A nanobody against a DUF1284 protein

The starting design is a 121-residue nanobody with no dependable modelled position on its target, a DUF1284 domain-containing protein from a Nitrospirota bacterium. All structures and effects on binding here are predictions, and none has been measured.

Target sequence (possibly one domain of the protein): MIKLRGHHLVCLHFFSGESFSEEFISNLRDIKKRANEGETINTGYQADDICKMCVYLKNKKCLYSENADIEIMNMDKTAMALLELKQNTNLKWQKISARLPSMFKDWYIKYCVECDWLNICRKNKEFLKLIAAF

Starting nanobody: QVQLVESGGGSVQAGGSLRLSCAASGVTDDLLALGWFRQAPGKQREFVAAIKMNGDKIYYADSVKGRFTITRDNAKNTMYLQMDSLKPEDTAVYYCNAKVAVFFFHSENYWGQGTQVTVSS

Backbone model:
């Protein structure tokens, strides 16, 4: 079972594996592969399997976003609300992906426009496809 | 891999000015921010100033606002910190910092070697 917090349910879709540190990329590729192969996703608002890997690699200078815990939790709540999901819900990755087009305009306006990571997302074909449908 | 080299530190009297430089190499599209931190003896490293890559937004610590100016020369991959109206409490080792994306809302920090700034009263 893969644990993912609210904003990772959205943003993990735009991970391409080309631009990040090699150690963390290996773990993200594993999570995405397991999700694509039908492993159950459990939703939440707390540190998830991706966050735990960043903490694990901390001595190799992987840092979780500084001074943003409350803001990140609010993003999680918004993602879950827009995806029409509650915490501790079990579902398949494909069901989350199918809900993105209907919620992504609201998500983009609220978070992506000012997101520090926007330039990375703009290189992703699925991201571009979603914003082109606006 | 990002490598950062600081220069321009030194000693100055209170009220004086210094300009720090940070030469960056290995900069990639994964760069989120460039900035300056400082560490005085016996204190924790503290934030000074940063430029965020999305929108080139600039941020300063309250203690340096109006006195310090951060700039970037994209053609030279060099970042600068102009420090004016220096005070003895600005005495510290100054570090150049690069924040590089690992995943969305996860990052790595790269640090330069540090350059000493000493402000005499």
């Amino acid at each position: 079972m893969i644990k993912l917090r609210g904003h990772h349910l959205v943003c993990l879709h735009f991970f391409s594996g080309e631009s990040f540190s090699e150690e963390f990329i290996s773990n993200l590729r594993d999570i995405k592969k397991r999700a694509n192969e039908g492993e159950t996703i459990n939703t939440g608002y707390q540190a998830d399997d991706i966050c735990k890997m960043c903490v694990y690699l901390k001595n190799k200078k992987c840092l979780y976003s500084e001074n943003a815990d409350i803001e990140i939790m609010n993003m999680d709540k918004t993602a879950m609300a827009l995806l029409e999901l509650k915490q501790n819900t079990n579902l398949k990755w494909q069901k989350i992906s199918a809900r993105l087009p209907s919620m992504f305009k609201d998500w983009y306006i609220k978070y992506c426009v000012e997101c520090d990571w926007l330039n990375i997302c703009r290189k992703n074909k699925e991201f571009l496809k979603l914003i082109a449908a606006f | 891999q990002v490598q950062l080299v600081e220069s321009g530190g030194g000693s100055v009297q209170a009220g004086g000015s210094l300009r720090l430089s940070c030469a960056a190499s290995g900069v990639t599209d994964d760069l989120l921010a460039l900035g300056w931190f400082r560490q005085a003896p016996g204190k924790q490293r503290e934030f000074v100033a940063a430029i965020k890559m999305n929108g080139d937004k600039i941020y300063y610590a309250d203690s340096v606002k109006g006195r310090f100016t951060i700039t970037r020369d994209n053609a030279k991959n060099t970042m600068y910190l102009q420090m004016d109206s220096l005070k003895p409490e600005d005495t510290a080792v100054y570090y150049c910092n690069a924040k590089v994306a690992v995943f969305f809302f996860h990052s790595e920090n790269y640090w330069g070697q540090g350059t000493q700034v000493t402000v005499s009263s």

Residues are numbered sequentially along each chain, without an antibody numbering scheme. Mutations are always in the nanobody, and each variant is compared with the parent, the best design so far.

1. What does F103M do in CDR3? Phe103 has no assignable partners, because the parent's placement is uncertain. Computed binding goes down. The variant is also unplaced, so no contact explains the cost of trading a ring for a flexible chain.

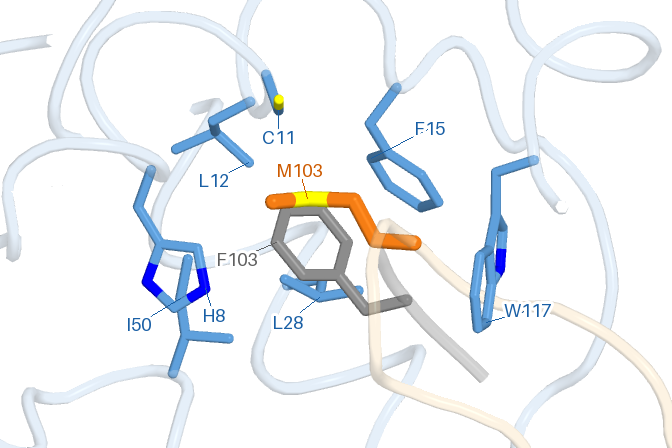
F103M near target Leu12, Phe15 and Trp117, with the old side chain gray, the new one orange and target residues blue. Throughout, dashed lines are the polar contacts of just the one model drawn; the text follows the consensus of the predictions, so the two can differ.

2. How do H106N and E108R fare together? Neither CDR3 residue has known partners yet. The modelled interaction gets weaker. With the position still uncertain, the lost ring and the reversed charge cannot be judged separately.

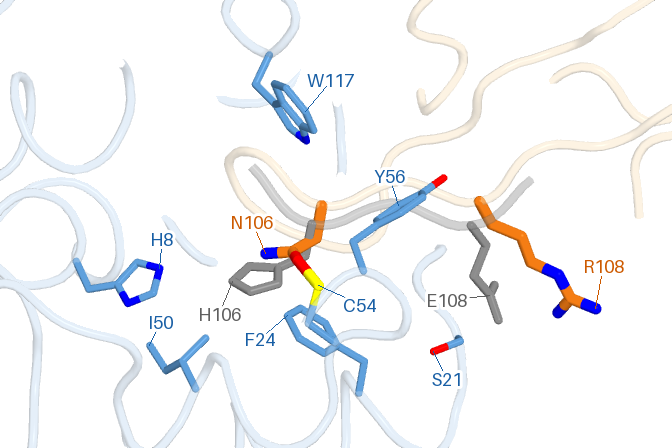
H106N and E108R with target Ser21, Phe24 and Trp117.

3. What about D29E, A101N and E108L? These change one CDR1 and two CDR3 residues, all without reliable contacts. The variant is inferior by the score, and no clear binding mode emerges to explain why.

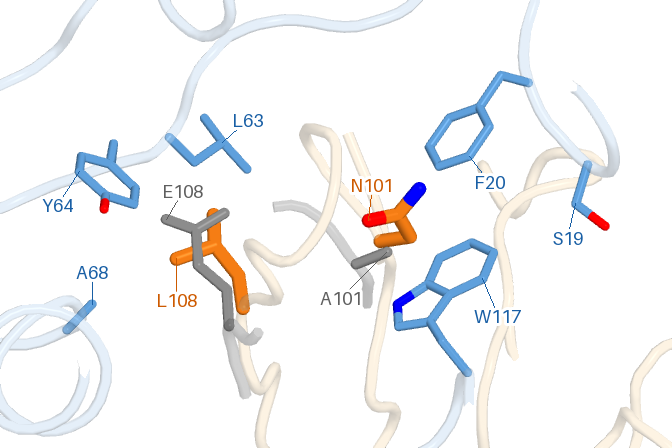
A101N and E108L near target Phe20, Tyr64 and Trp117, with the old binder laid onto the new pose.

4. Does S107A make a difference? Ser107, in the same unplaced CDR3, carries a small polar hydroxyl. Removing it is predicted to stabilize the complex, and this variant becomes the parent. The nanobody now has a credible position, with Ala107 grazing target Lys61, Leu63, Tyr64 and Trp117. A methyl may suit these largely nonpolar neighbours, though such light contact hardly explains the whole change.

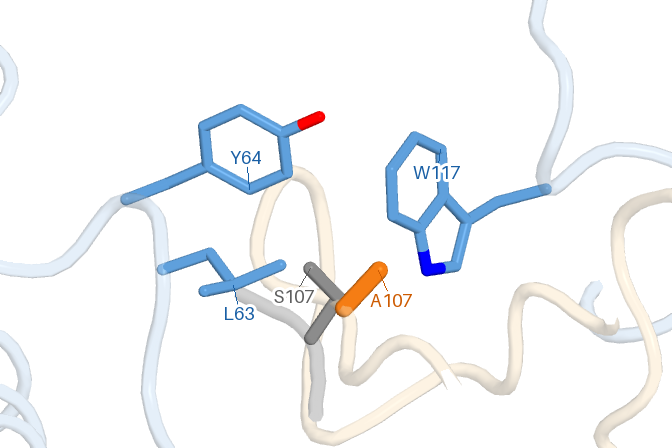
S107A beside target Leu63, Tyr64 and Trp117.

5. What follows from N54P, F104S and A107L? In CDR2, Asn54 hydrogen-bonds to the backbone of target Val113 and Cys115 and rests on Leu118. Phe104 lies against target Cys11, Phe14, Phe20, Trp117 and Cys121, while Ala107 makes only glancing contacts. Computed binding drops sharply, and the placement becomes unreliable. Proline cannot donate asparagine's hydrogen bonds and serine cannot cover a ring's surface, so either could contribute, as could the bulkier leucine.

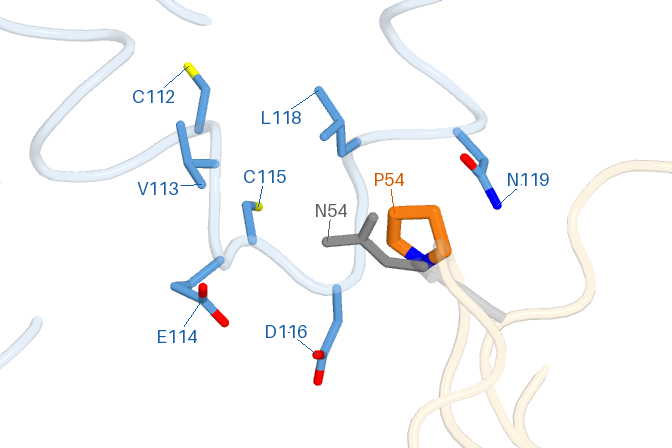
N54P by target Val113, Cys115 and Leu118, with the variant laid onto the parent's pose.

6. And D29R, N54G and V102L? Asp29 forms a salt bridge with target Lys123, Asn54 holds the target backbone, and Val102 touches target Phe24. The set is predicted to destabilize the complex, and leaves no trustworthy pose. Arginine facing lysine and glycine lacking an amide are both plausible causes.

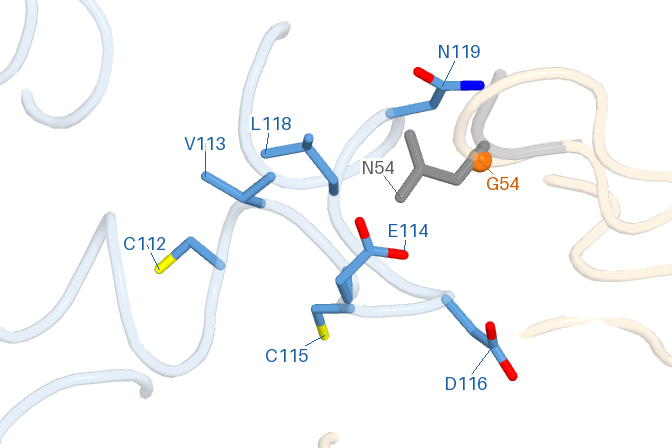
N54G by target Val113, Cys115 and Leu118, with the variant laid onto the parent's pose.

7. What happens with D30N and F104I? Asp30 lies against target Ser19 and Phe20, hydrogen-bonding to the latter's backbone, and Phe104 occupies its hydrophobic patch. The modelled interaction gets stronger, and both mutations are kept. Asn30 only brushes target Glu18 and Ile120, while Ile104 meets His7, Cys11 and Trp117. Nanobody Val102 gains target Ile25, but Asn54 loses its bond to target Val113. The interface seems to resettle, and neither mutation can take sole credit.

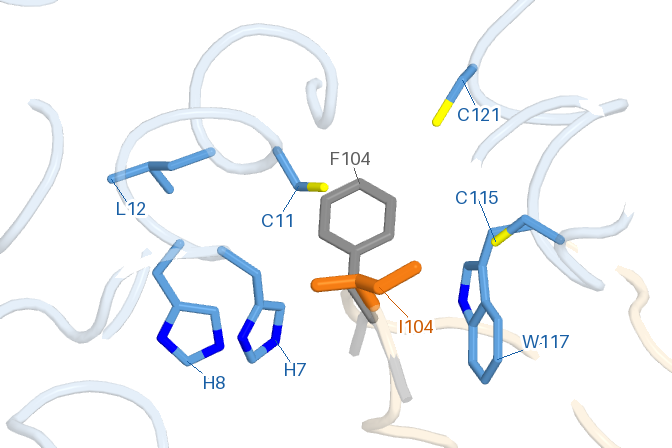
F104I among target His7, Cys11 and Trp117.

8. Does the hydroxyl removed by Y110F matter? Tyr110, in CDR3, leans on target Phe20. Computed binding falls steeply, and the nanobody loses its defined position. Phenylalanine keeps the ring, so that contact does not explain the result. The hydroxyl might instead support the loop's shape.

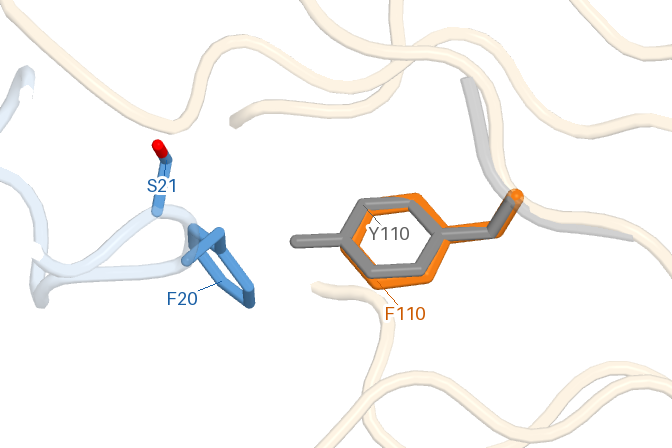
Y110F near target Phe20 and Ser21, with the variant laid onto the parent's pose.

9. What do D29Y and F103M do to this parent? Asp29 holds target Lys123 by a salt bridge and a backbone hydrogen bond. Phe103 nestles among target His8, Leu12, Phe15, Phe24, Leu28 and Ile50, and its backbone bonds to Trp117. The variant is far inferior by the score and cannot be placed reliably. It gives up a charge pair, and methionine probably fills the pocket less well than a flat ring.

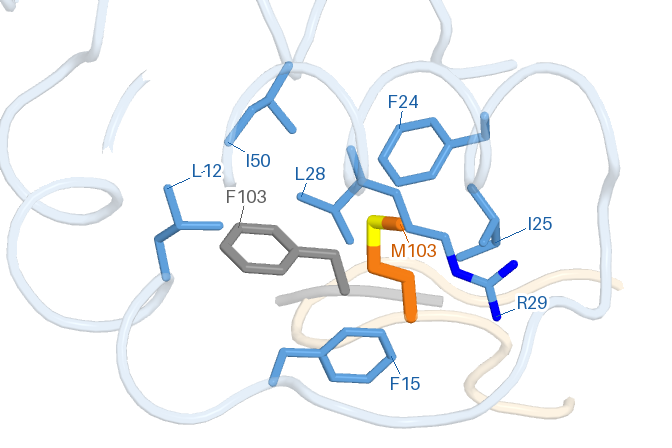
F103M near target Leu12, Phe15, Phe24 and Leu28, with the variant laid onto the parent's pose.

10. Where do A101G and I104F lead? Ala101 touches target Trp117, and Ile104 contacts His7, Cys11 and Trp117. Computed binding goes up, making this the new parent. Gly101 only skims target Trp117 and Ile120, the restored Phe104 reaches His7, Met75, Cys115 and Trp117, and Asn54 regains its bond to target Val113. Glycine may let the loop seat the larger ring differently, although the two mutations are not tested apart.

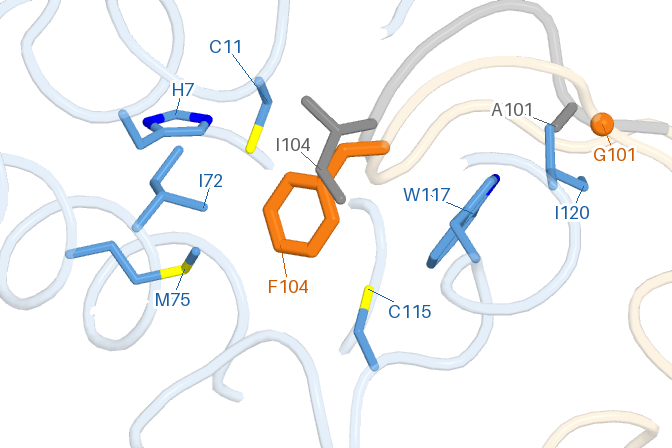
I104F and A101G with target His7, Met75, Trp117 and Ile120.

11. What comes of L32G and F105W? Leu32, in CDR1, covers target Trp117 and Ile120, while Phe105 lies on Tyr64, Ala68, Ile72 and Trp117. The modelled interaction gets much weaker, with no convincing pose. Glycine strips away a hydrophobic contact, and tryptophan may be too large for its site.

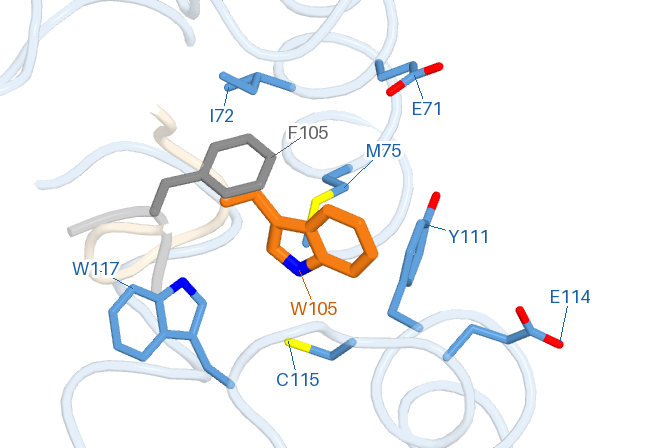
F105W with target Ile72, Met75 and Trp117.

12. How about L32F, F105P and E108D? Leu32 and Phe105 both contact target Trp117, and Glu108 sits near the like-charged target Glu22. The trio is predicted to destabilize the complex severely, and the placement turns uncertain. Proline may distort CDR3 and phenylalanine may crowd Leu32's spot, while aspartate keeps the negative charge.

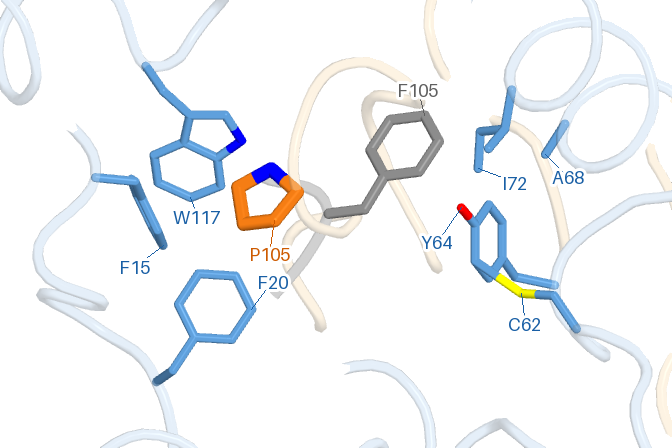
F105P with target Tyr64, Ala68, Ile72 and Trp117.

13. What is the effect of K99E, F105P and A107S? Lys99 grazes target Tyr64, Phe105 spans the patch from Tyr64 to Ile72, and Ala107's backbone bonds to target Tyr56. Computed binding goes down. Glu99 and Ser107 make no lasting contact, and Pro105 touches only target Tyr56 and Tyr64. Phe103 also loses its backbone bond to target Trp117, suggesting that the loop has shifted.

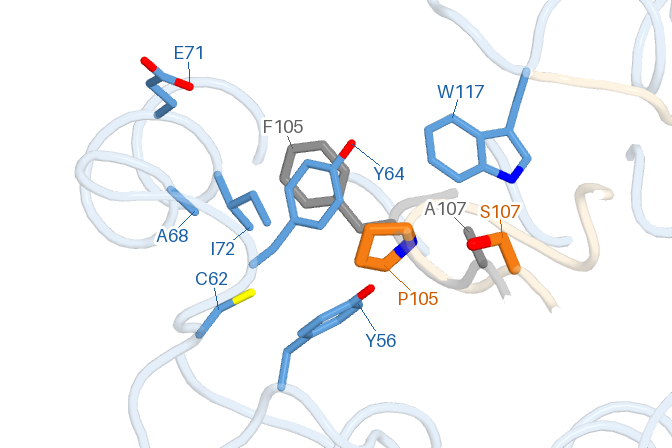
F105P and A107S near target Tyr56, Tyr64 and Ile72.

14. What do D29Q and F103Y bring? Asp29 pairs with target Lys123, and Phe103 fills its pocket, which now includes target Cys11. The variant is far inferior by the score and has no settled position. Glutamine cannot form the salt bridge, and tyrosine would probably bury a polar hydroxyl among mostly nonpolar side chains.

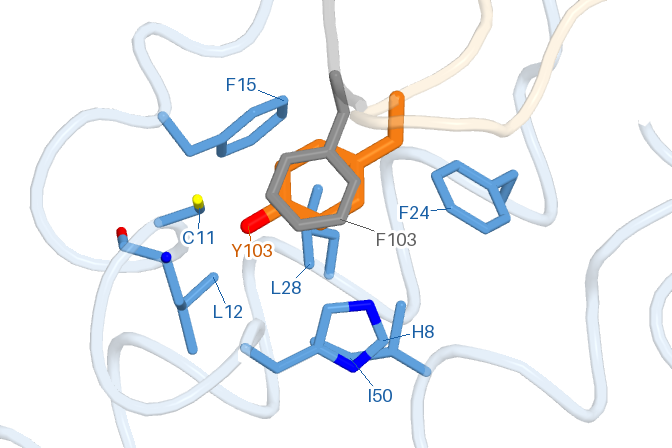
F103Y with target Leu12, Phe15, Phe24 and Ile50.

15. How does the interface respond to N54Q and F103V? Asn54 bonds to the backbone of target Val113 and Cys115, and Phe103 sits in its pocket. The modelled interaction weakens greatly. The longer Gln54 bonds to target Asn119 instead and touches Asp116 and Leu118. Val103 keeps the backbone bond to target Trp117 but reaches only Phe15 and Phe24, probably leaving much of the pocket empty.

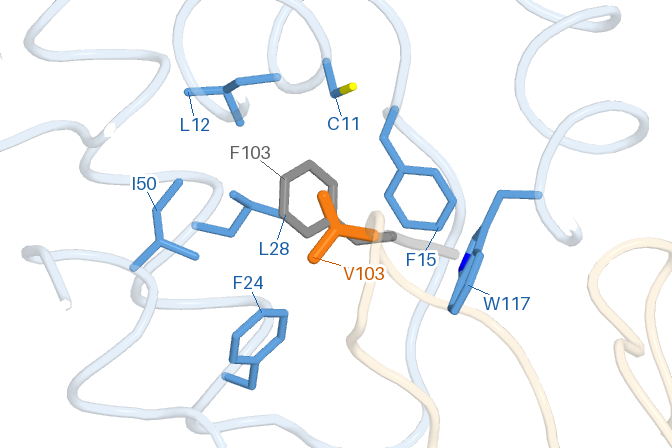
F103V with target Phe15, Phe24, Leu28 and Trp117.

16. What results from K52S, V102I and F105Y? Lys52, in CDR2, forms a salt bridge with target Asp116. Val102 touches target Phe20 and Ile25, and Phe105 lies on the Tyr64 patch. Computed binding drops heavily, and no reliable pose remains. The lost charge pair is one suspect, and added bulk at the two CDR3 positions is another.

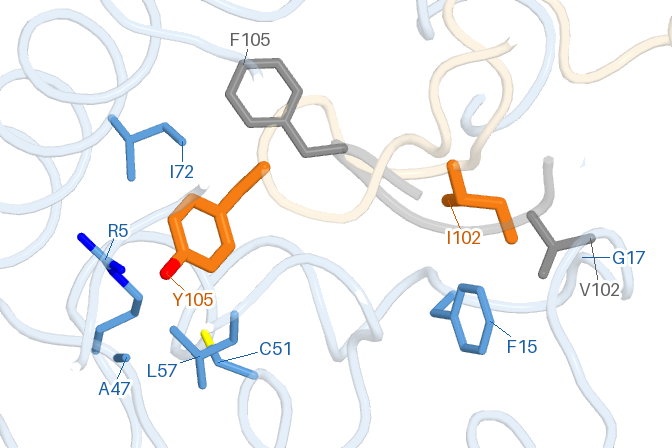
F105Y and V102I with target Phe15, Leu57 and Ile72.

17. What changes with K57R, V100I and F105M? Lys57, in CDR2, pairs with target Glu114, Val100 has no persistent contact, and Phe105 touches target Tyr64, Ala68, Ile72 and Trp117. The combination is predicted to stabilize the complex and is carried forward. Arg57 lies along target Glu114 and forms a salt bridge with Asp116. Met105 keeps the old partners except Trp117, and Ile100 stays off the target. Arginine's reach and methionine's flexibility may both help, but neither is isolated.

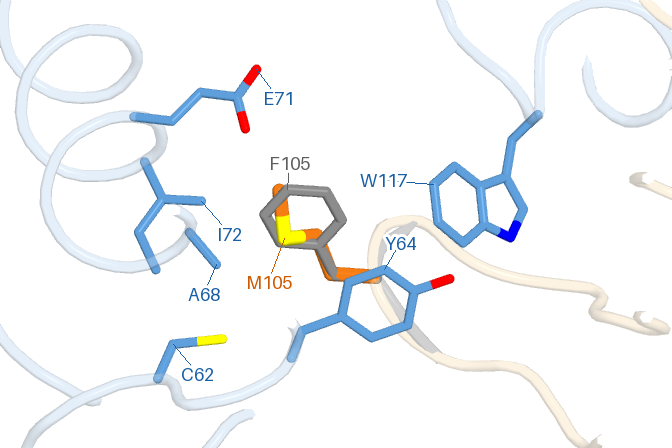
F105M with target Tyr64, Ala68 and Ile72.

18. What do G101A and M105P do? Gly101 lightly meets target Trp117 and Ile120, and Met105 rests on Tyr64, Ala68 and Ile72. The modelled interaction gets far weaker. Ala101 sits more closely against Gly101's partners, but Pro105 only brushes target Tyr64 and Trp117. Hydrogen bonds vanish from the Phe103 backbone to target Trp117 and from His106 to target Glu22. All three variants with Pro105 fall behind, which suggests that proline distorts this loop, though it is never tried alone.

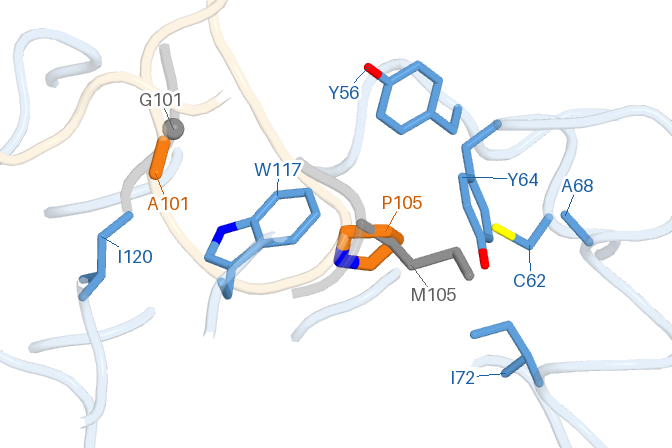
M105P and G101A with target Tyr64, Trp117 and Ile120.

Variant 17 is the best overall, differing from the start by D30N, K57R, V100I, A101G, F105M and S107A. It is far superior to the start by the score, and its interface is predicted with moderate confidence.

Final nanobody: QVQLVESGGGSVQAGGSLRLSCAASGVTDNLLALGWFRQAPGKQREFVAAIKMNGDRIYYADSVKGRFTITRDNAKNTMYLQMDSLKPEDTAVYYCNAKIGVFFMHAENYWGQGTQVTVSS

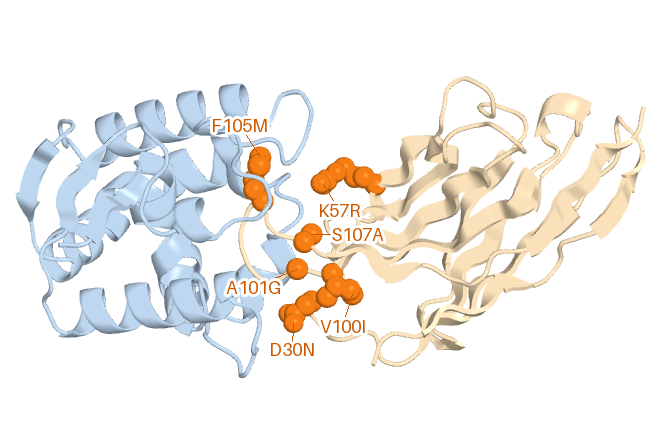
The final complex, with the target pale blue, the nanobody pale orange and side chains that differ from the start as orange spheres.

The predictions favor a hydrophobic CDR3 centred on Phe103, which fills the target pocket lined by Leu12, Phe15, Phe24, Leu28 and Ile50. Beside it they favor a compact Val102, a large nonpolar side chain at 104, and methionine or phenylalanine at 105 against target Tyr64, Ala68 and Ile72. Small residues suit 101 and 107, and His106 hydrogen-bonds to target Glu22.

Around this core, the favored design sets Leu32 on target Trp117 and Ile120, and Asp29 and Asn30 by target Lys123. In CDR2, positive Lys52 and Arg57 face target Asp116, while Asn54's short amide reaches the target backbone.

The predictions argue against replacing Phe103, removing Tyr110's hydroxyl or restoring serine at 107. They also disfavor proline or bulkier rings at 105 and substitutions at 29, 32, 52 or 54, though that evidence comes only from combined mutations.